# Tuning a minibinder against a peroxiredoxin

The target, a thioredoxin-dependent peroxiredoxin: MVLSANQPAPDFTLADETGAMRSLSEFRGKPVVLYFYPKDDTPGCTTEACNFRDDYHVYAENGVVILGVSPDSPKSHAKFKAKYNLPFTLLADEEHRVCEMYGVWGRKKFMGREYDGVFRTTFLIDPQGMIVKVWEGVKPEGHSQEVLEALRDWQGASA

The starting 64-residue minibinder: RKRRRYRELFVTFDENGRPIVYAKRGENVEPAPGEIAILAYVEGYDDDSDDEYREVDPDDLEEQ

Structure prediction before any mutation:
């Protein structure tokens, strides 16, 4: 079951695109956009990543960390990041354990066959590590702007 | 008039039943043995890609 807002985001440690181990907890003190996507370099996932890239200057100016998570390897992430000039960190959840922990790994069906995969989901996490908003069933186009709107609303309410 | 461009995609399944869906460069390409050909609209497909094969997530397609 997908994690809901108003609870701590579970900590984890995953390799980034360089193979360096990164933990969610290392970003305490900053808002975090943690988004889960199915697979590097597919049209939808590319659109999603490129829209975050195109808005990256706004996230960076506001001290917001963007983390993308998929079951792809660190090498696949490095290739994807280089191909599209993605300026944010991609994390390799090769055994889908973090996807399961966040409740975004589940049963899908295609052409009468069932298989497990990642549901496109985004979590907004505050500087204390609390989930403040969740987007399920994310459609890639326009999603970065949805997240920026939520960030502005959250920051305005906190001011 | 807006048009949705349906494209030929090829489907195989791995040993665990997971679908592998992809586009190939070219038009009216014959499916290889074991491939299933379908026509679908793919949200966000980049027609200008140089890729010989482009994998597609099943959640991002609409079959004709």
């Amino acid at each position: 079951m997908v994690l809901s807002a108003n609870q701590p985001a579970p900590d984890f440690t995953l390799a980034d695109e360089t193979g360096a181990m990164r933990s969610l907890s290392e970003f305490r003190g900053k808002p975090v956009v943690l988004y889960f996507y199915p697979k590097d370099d597919t049209p939808g996932c590319t659109t999603e990543a490129c829209n975050f890239r195109d808005d990256y200057h706004v996230y960076a100016e506001n001290g917001v960390v963007i983390l993308g998570v998929s079951p792809d390897s660190p090498k696949s992430h490095a290739k994807f990041k280089a191909k599209y000039n993605l300026p944010f960190t991609l994390l390799a959840d090769e055994e889908h354990r973090v996807c399961e922990m966040y409740g975004v790994w589940g049963r899908k069906k295609f052409m009468g066959r069932e298989y497990d995969g990642v549901f496109r989901t985004t979590f907004l996490i505050d500087p204390q590590g609390m989930i403040v908003k969740v987007w399920e069933g994310v459609k890639p186009e326009g999603h970065s702007q949805e997240v920026l709107e939520a960030l502005r609303d959250w920051q305005g309410a906190s001011a | 008039r807006k048009r949705r461009r349906y494209r030929e995609l090829f489907v195989t399944f791995d040993e665990n039943g997971r679908p592998i869906v992809y586009a190939k460069r070219g038009e009216n390409v014959e499916p290889a043995p074991g491939e299933i050909a379908i026509l679908a609209y793919v949200e966000g497909y980049d027609d200008d890609s140089d890729d010989e094969y482009r994998e597609v997530d099943p959640d991002d397609l609409e079959e004709q």

The site has two main patches. One runs from target Pro38 to Thr47, where a loop enters a helix, with Lys79 and Lys83 nearby. The other offers the target's hydrophobic Phe110, Met111 and Tyr115, flanked by Lys108 and Arg113.

Every structure and outcome here is a model's prediction, with nothing measured in a lab. Each variant is built from, and compared with, the incumbent, the best design so far.

## Y45Q+R54P+E55I

What happens when the binder's fourth strand and a nearby loop change together? The model finds binding much less likely and offers no reliable pose. Binder Arg54 had a salt bridge and hydrogen bond to target Asp41, which proline cannot reproduce. But Tyr45 and Glu55 also touched that patch, so the blame may be shared.

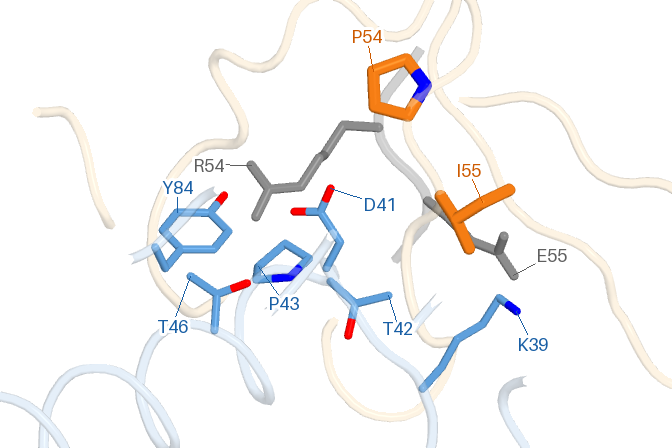
E55I and R54P, with old side chains gray, new ones orange, and target Lys39, Asp41, Thr42, Pro43, Thr46 and Tyr84 blue. Each close-up shows one of several predicted models, with close polar atoms joined by dashes; some don't hold up in repeat predictions, and the text doesn't count them.

## R5L+T12S+I20H+E27P

Do these substitutions in the binder's first half matter? Predicted binding stays about level, so the incumbent remains. None of these positions holds a lasting target contact, before or after. Binder Tyr45 leaves target Pro43 at no apparent cost.

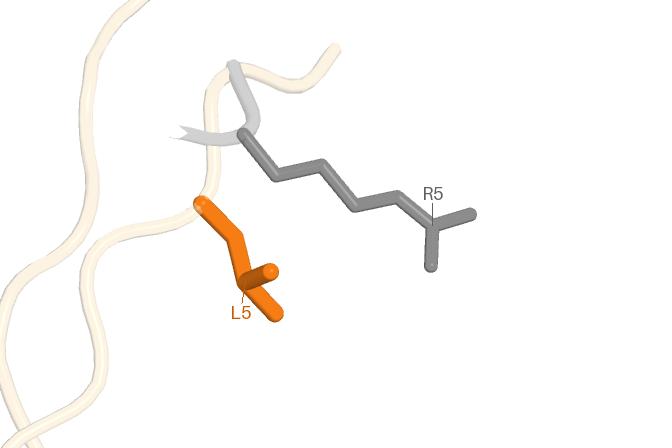
R5L, with the old binder overlaid on the new pose and no target residue close enough to draw.

## K2R

What about exchanging one positive side chain for another? The variant is about as likely to bind, by the model, and is set aside. Neither lysine nor arginine steadily engages the target here.

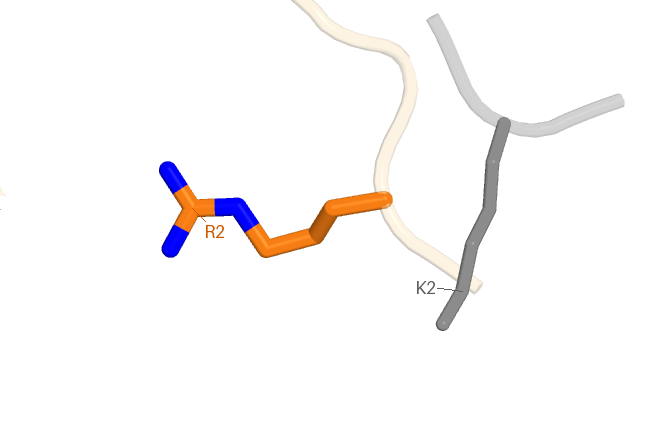
K2R, with the old binder overlaid on the new pose and no target residue within drawing range.

## E63I

How does isoleucine fare near the binder's tail? The prediction hardly moves, and the incumbent stays. Ile63 reaches target Phe110, where glutamate had no partner, and binder Ile38 replaces Ile36 against target Meth111's side of the site. Binder Asp57 gains a salt bridge while Arg54 loses a hydrogen bond, so the changes may cancel.

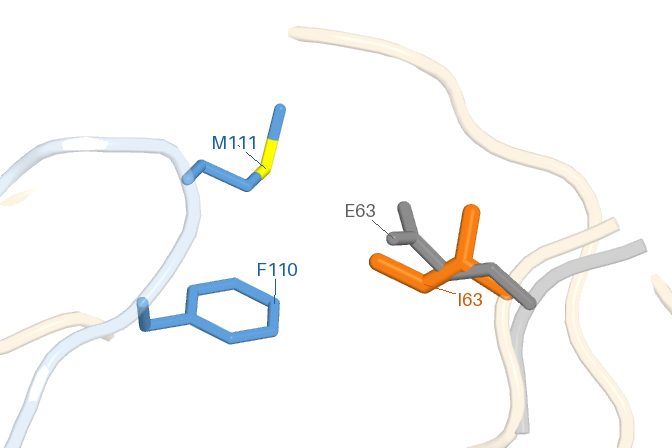
E63I beside target Phe110 and Met111.

## R18T+G44N+D51E+E55P

What comes of editing beside both patches? This variant is more likely to bind, by the model, and becomes the incumbent. Binder Asn44 rests against target Pro43 and Thr47, which glycine only grazed. Binder Pro55 lies against target Asp41 and Thr42, where glutamate met Lys39 and Thr42, and binder Glu51 preserves the salt bridge to target Lys83.

Closer packing may outweigh the losses: binder Thr18 largely releases target Tyr115 and Asp116, and binder Arg54 lets go of target Asp41. No substitution can claim the gain alone.

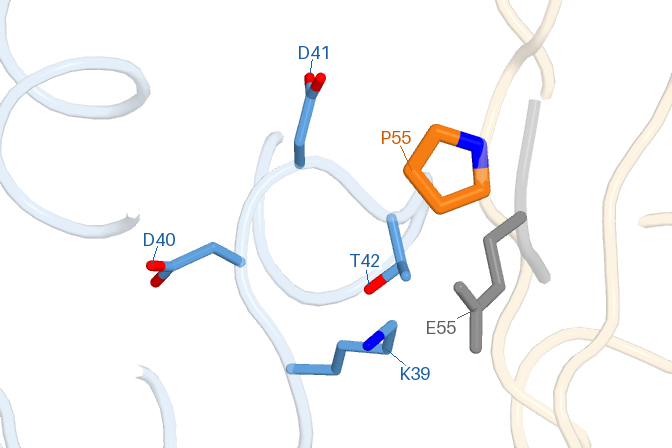
E55P beside target Lys39, Asp40, Asp41 and Thr42.

## F13L+D57T+D60P

What if a ring and two acids are replaced? Modelled binding becomes far less likely, with no dependable pose. Binder Phe13 lay against target Arg113, binder Asp57 against target Pro38 and Thr42, and binder Asp60 hydrogen-bonded to the backbone of target Gly44. Proline's side chain cannot make that bond, one possible cause among several.

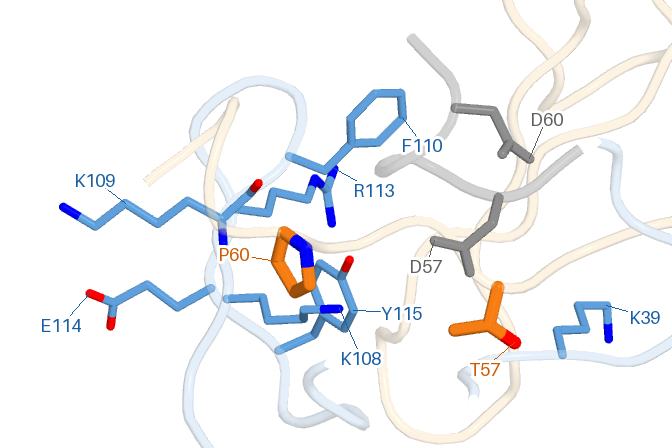
D57T and D60P overlaid on the earlier pose, with target residues including Lys39, Lys108, Phe110 and Tyr115.

## K2R+S49Y+R54Y

How do two tyrosines do alongside K2R? The predicted chance of binding rises, and all three substitutions carry forward. Binder Tyr49 leans on target Asp41 and hydrogen-bonds to it and to Lys83, while binder Tyr54 covers target Pro43. Neither position had a steady contact in the previous incumbent.

Tyrosine suits both jobs, offering a hydroxyl to charged groups and a flat face to proline. Since K2R was neutral earlier and still has no partner, the tyrosines probably account for the gain.

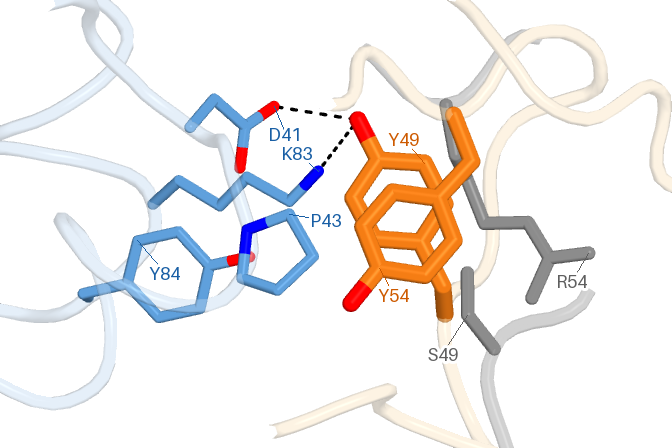
S49Y and R54Y with target Asp41, Pro43, Lys83 and Tyr84.

## V56I

Does an extra carbon at binder position 56 register? The model rates binding about equally likely, so valine stays. Both side chains sit against target Pro43. Binder Tyr49 loses its hydrogen bond to target Lys83, suggesting that this bond alone is dispensable.

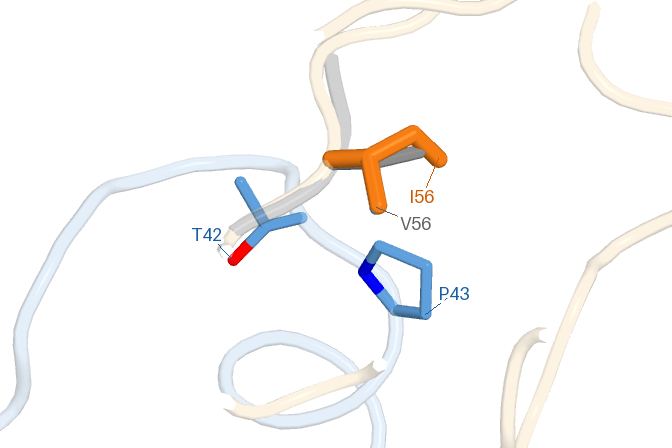
V56I next to target Thr42 and Pro43.

## G17Y+E43V+V56I+P58W

And V56I with three companions? Binding is much less likely in the model, which cannot place the binder with confidence. Binder Pro58 sat against target Phe110, where tryptophan may be too bulky. Binder Gly17 and Glu43 only skimmed the target, though replacing the glycine could strain the fold.

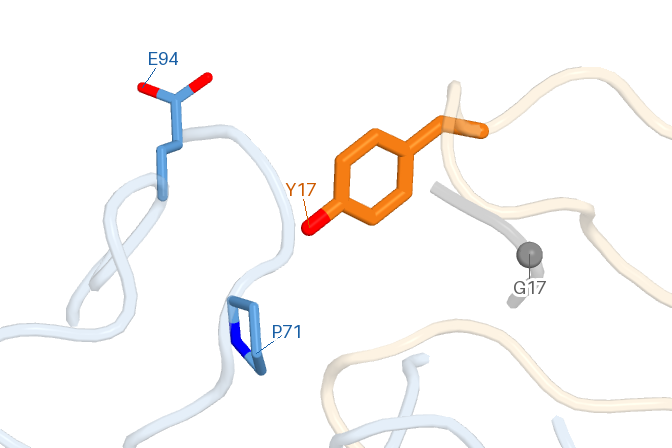
G17Y overlaid on the earlier pose, with target Pro71 and Glu94.

## L61V

What does shortening binder Leu61 do? It makes binding more likely, by the model, giving a new incumbent. Val61 keeps leucine's contact with target Phe110, and binder Pro58 now also reaches target Tyr115. The smaller side chain may let the loop settle closer to these rings.

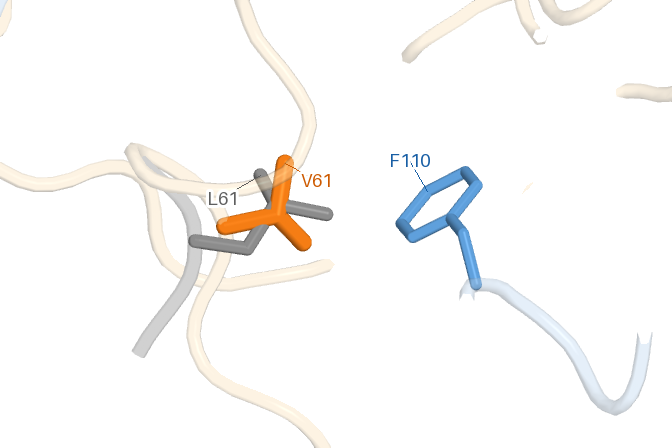
L61V beside target Phe110.

## P31G+N44D+Y49D

How does the binder take a glycine and two aspartates? Its predicted chance of binding falls sharply, and the pose is uncertain. Binder Asn44 touched target Pro43 and Gly44, while binder Tyr49 bonded to target Asp41 and Lys83. Aspartate at 49 lacks the ring and could repel that target acid. Binder Pro31 had no regular contact to lose.

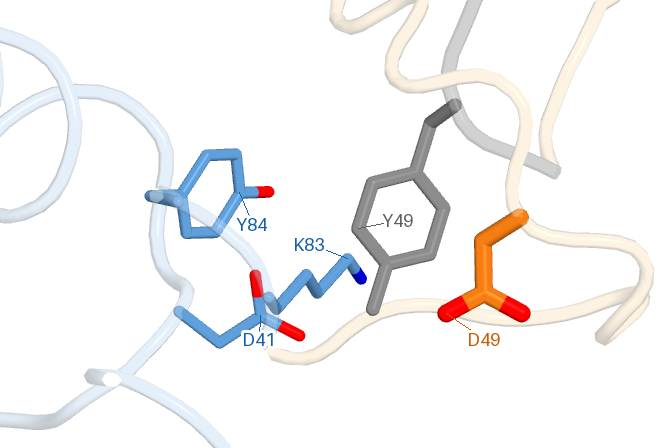
Y49D overlaid on the earlier pose, with target Asp41, Lys83 and Tyr84.

## Y49N+Y54A+V56R+D60E

What if these tyrosines change along with binder Val56 and Asp60? The variant is far less likely to bind, by the model, and finds no convincing pose. Binder Tyr54, Val56 and Asp60 all gathered around target Pro43, with binder Tyr49 on neighbouring Asp41. Altering them together probably dismantles the fit to this patch.

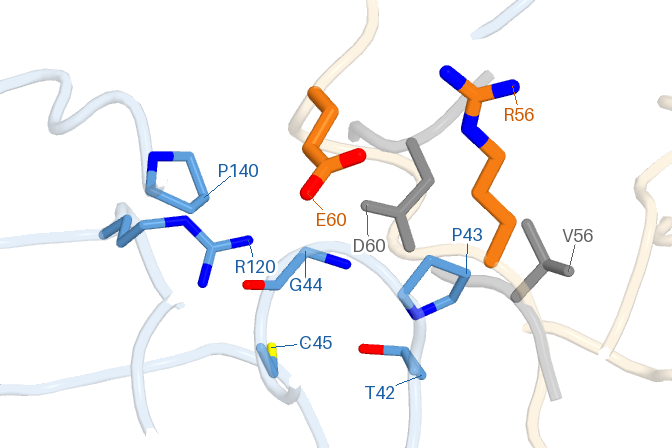
D60E and V56R with target Thr42, Pro43, Gly44, Cys45, Arg120 and Pro140.

## D60R

What follows a charge reversal at binder position 60? The model judges binding much less likely. Asp60 touched target Pro43 and bonded to the Gly44 backbone, whereas Arg60 meets target Pro140 and pairs with Glu141. The pose shifts, pulling binder Asn44 off target Pro43 and binder Tyr49 off target Asp41.

A short acid suits the exposed backbone amides at the start of a helix, which may explain why new salt bridges fail to compensate.

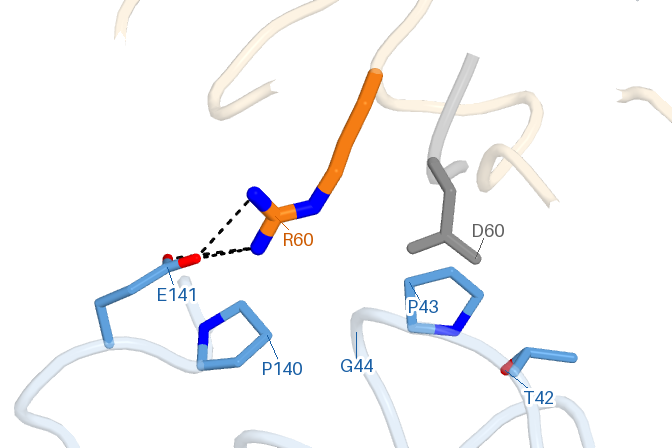
D60R with target Thr42, Pro43, Gly44, Pro140 and Glu141.

## F13W+T18Y+Y49N+V61F

Where does redistributing aromatic bulk lead? Predicted binding drops steeply, leaving no trustworthy pose. Binder Phe13 and Val61 rested on target Arg113 and Phe110, respectively, and binder Thr18 brushed target Tyr115. Larger replacements may crowd this patch, though the loss of binder Tyr49 could also be responsible.

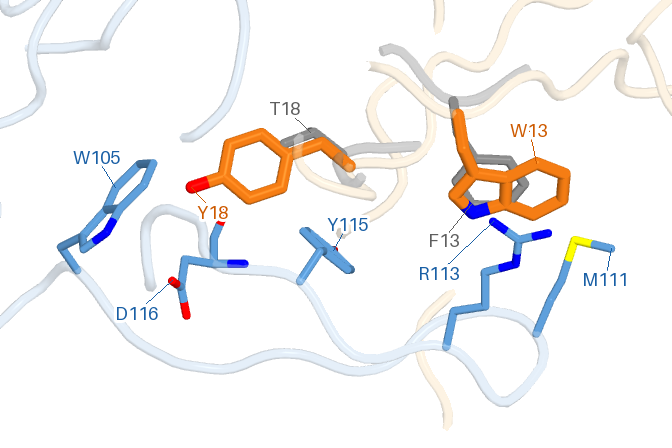
T18Y and F13W overlaid on the earlier pose, with target Trp105, Met111, Arg113, Tyr115 and Asp116.

## N44Q

Does the amide's length matter at binder position 44? By the model, glutamine makes binding far less likely. Asn44 fitted against target Pro43 and Gly44, but Gln44 only grazes the proline. Binder Tyr49 stops packing against target Asp41, and both Tyr49 and binder Glu51 lose their bonds to target Lys83. The extra carbon seems to unsettle the whole loop.

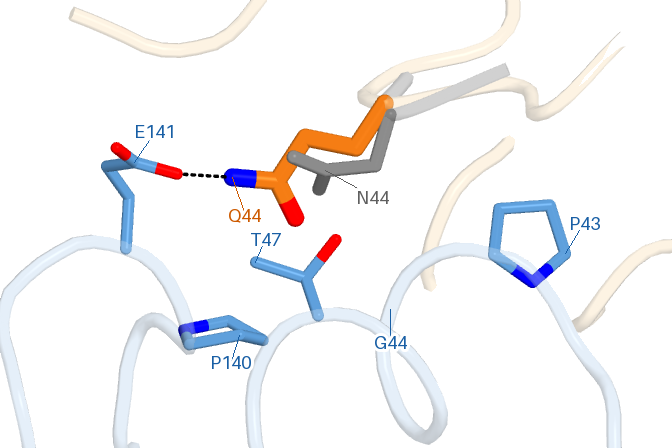
N44Q with target Pro43, Gly44, Thr47, Pro140 and Glu141.

## E43D+P58G+D59N

How do these loop substitutions play out? The modelled likelihood of binding is much lower, with the pose unresolved. Glycine removes the binder's Pro58 ring from target Phe110 and Tyr115, and asparagine removes the charge that paired binder Asp59 with target Lys108. Either could matter more than shortening binder Glu43, which scarcely met the target.

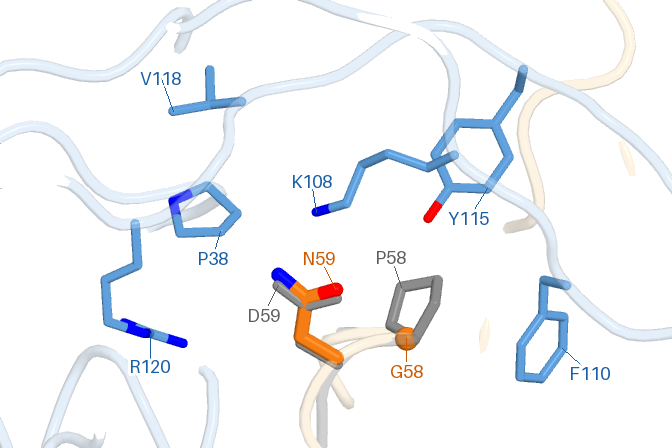
D59N and P58G with target Pro38, Lys108, Phe110, Tyr115, Val118 and Arg120.

## R7K+E51D+Y54V

What is the effect of three smaller side chains? Binding becomes far less likely, according to the model. Binder Glu51 paired with target Lys79 and Lys83, and binder Tyr54 covered target Pro43. Neither replacement holds a contact, and the pose shifts, costing binder Asn44 and Tyr49 contacts too. Lost reach is a plausible cause, as binder position 7 has no steady partner either way.

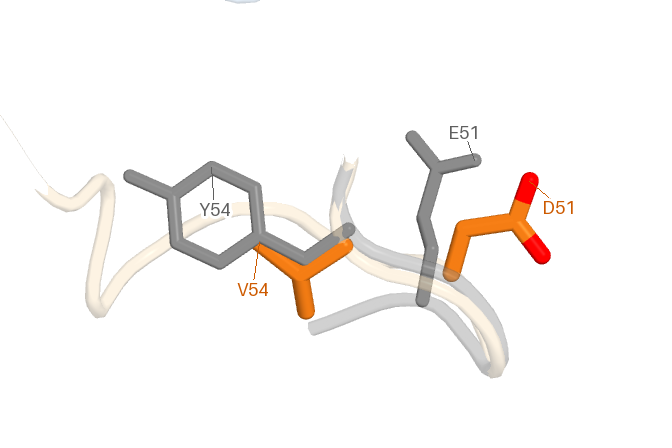
E51D and Y54V, with the old binder overlaid on the new pose and no target residue near enough to draw.

## K2R+R18T+G44N+S49Y+D51E+R54Y+E55P+L61V

The best design overall is the incumbent left by L61V, which the model finds far more likely to bind than the start, with a confidently predicted interface.

Its sequence: RRRRRYRELFVTFDENGTPIVYAKRGENVEPAPGEIAILAYVENYDDDYDEEYYPVDPDDVEEQ

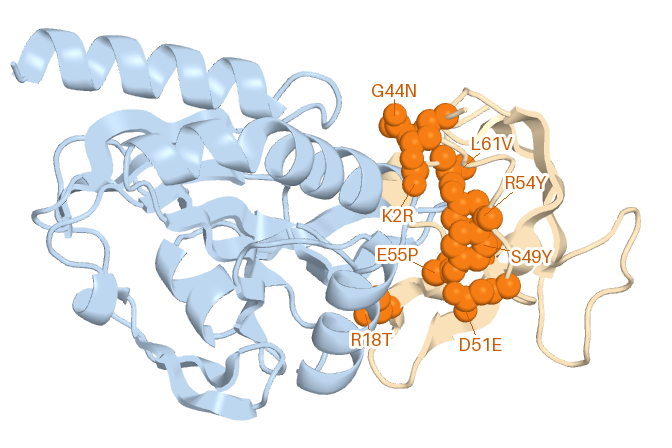
The final complex, with the target pale blue, the binder pale orange and side chains that differ from the start as orange spheres.

## What this target wants

Around target Pro43, the predictions favor a close fit from binder Asn44, Tyr54, Asp60 and a valine or isoleucine at 56, with Pro55 and Asp57 along the adjoining target loop. Single substitutions support the short amide at 44 and the acid at 60 most directly. Binder Tyr49 and Glu51 extend the interface toward target Asp41 and the Lys79 and Lys83 pair, although neither is tested alone.

On the target's Phe110 patch, the favored design uses compact hydrophobic side chains: binder Val11, Pro19, Val21, Ile38, Pro58 and Val61. At the edges, binder Phe13 meets target Arg113 and binder Asp59 pairs with target Lys108.

The predictions argue against glutamine at binder position 44 and arginine at 60. More tentatively, since those substitutions come in groups, they discourage removing the binder's Tyr49, Tyr54 or Pro58, or adding large rings against the hydrophobic patch.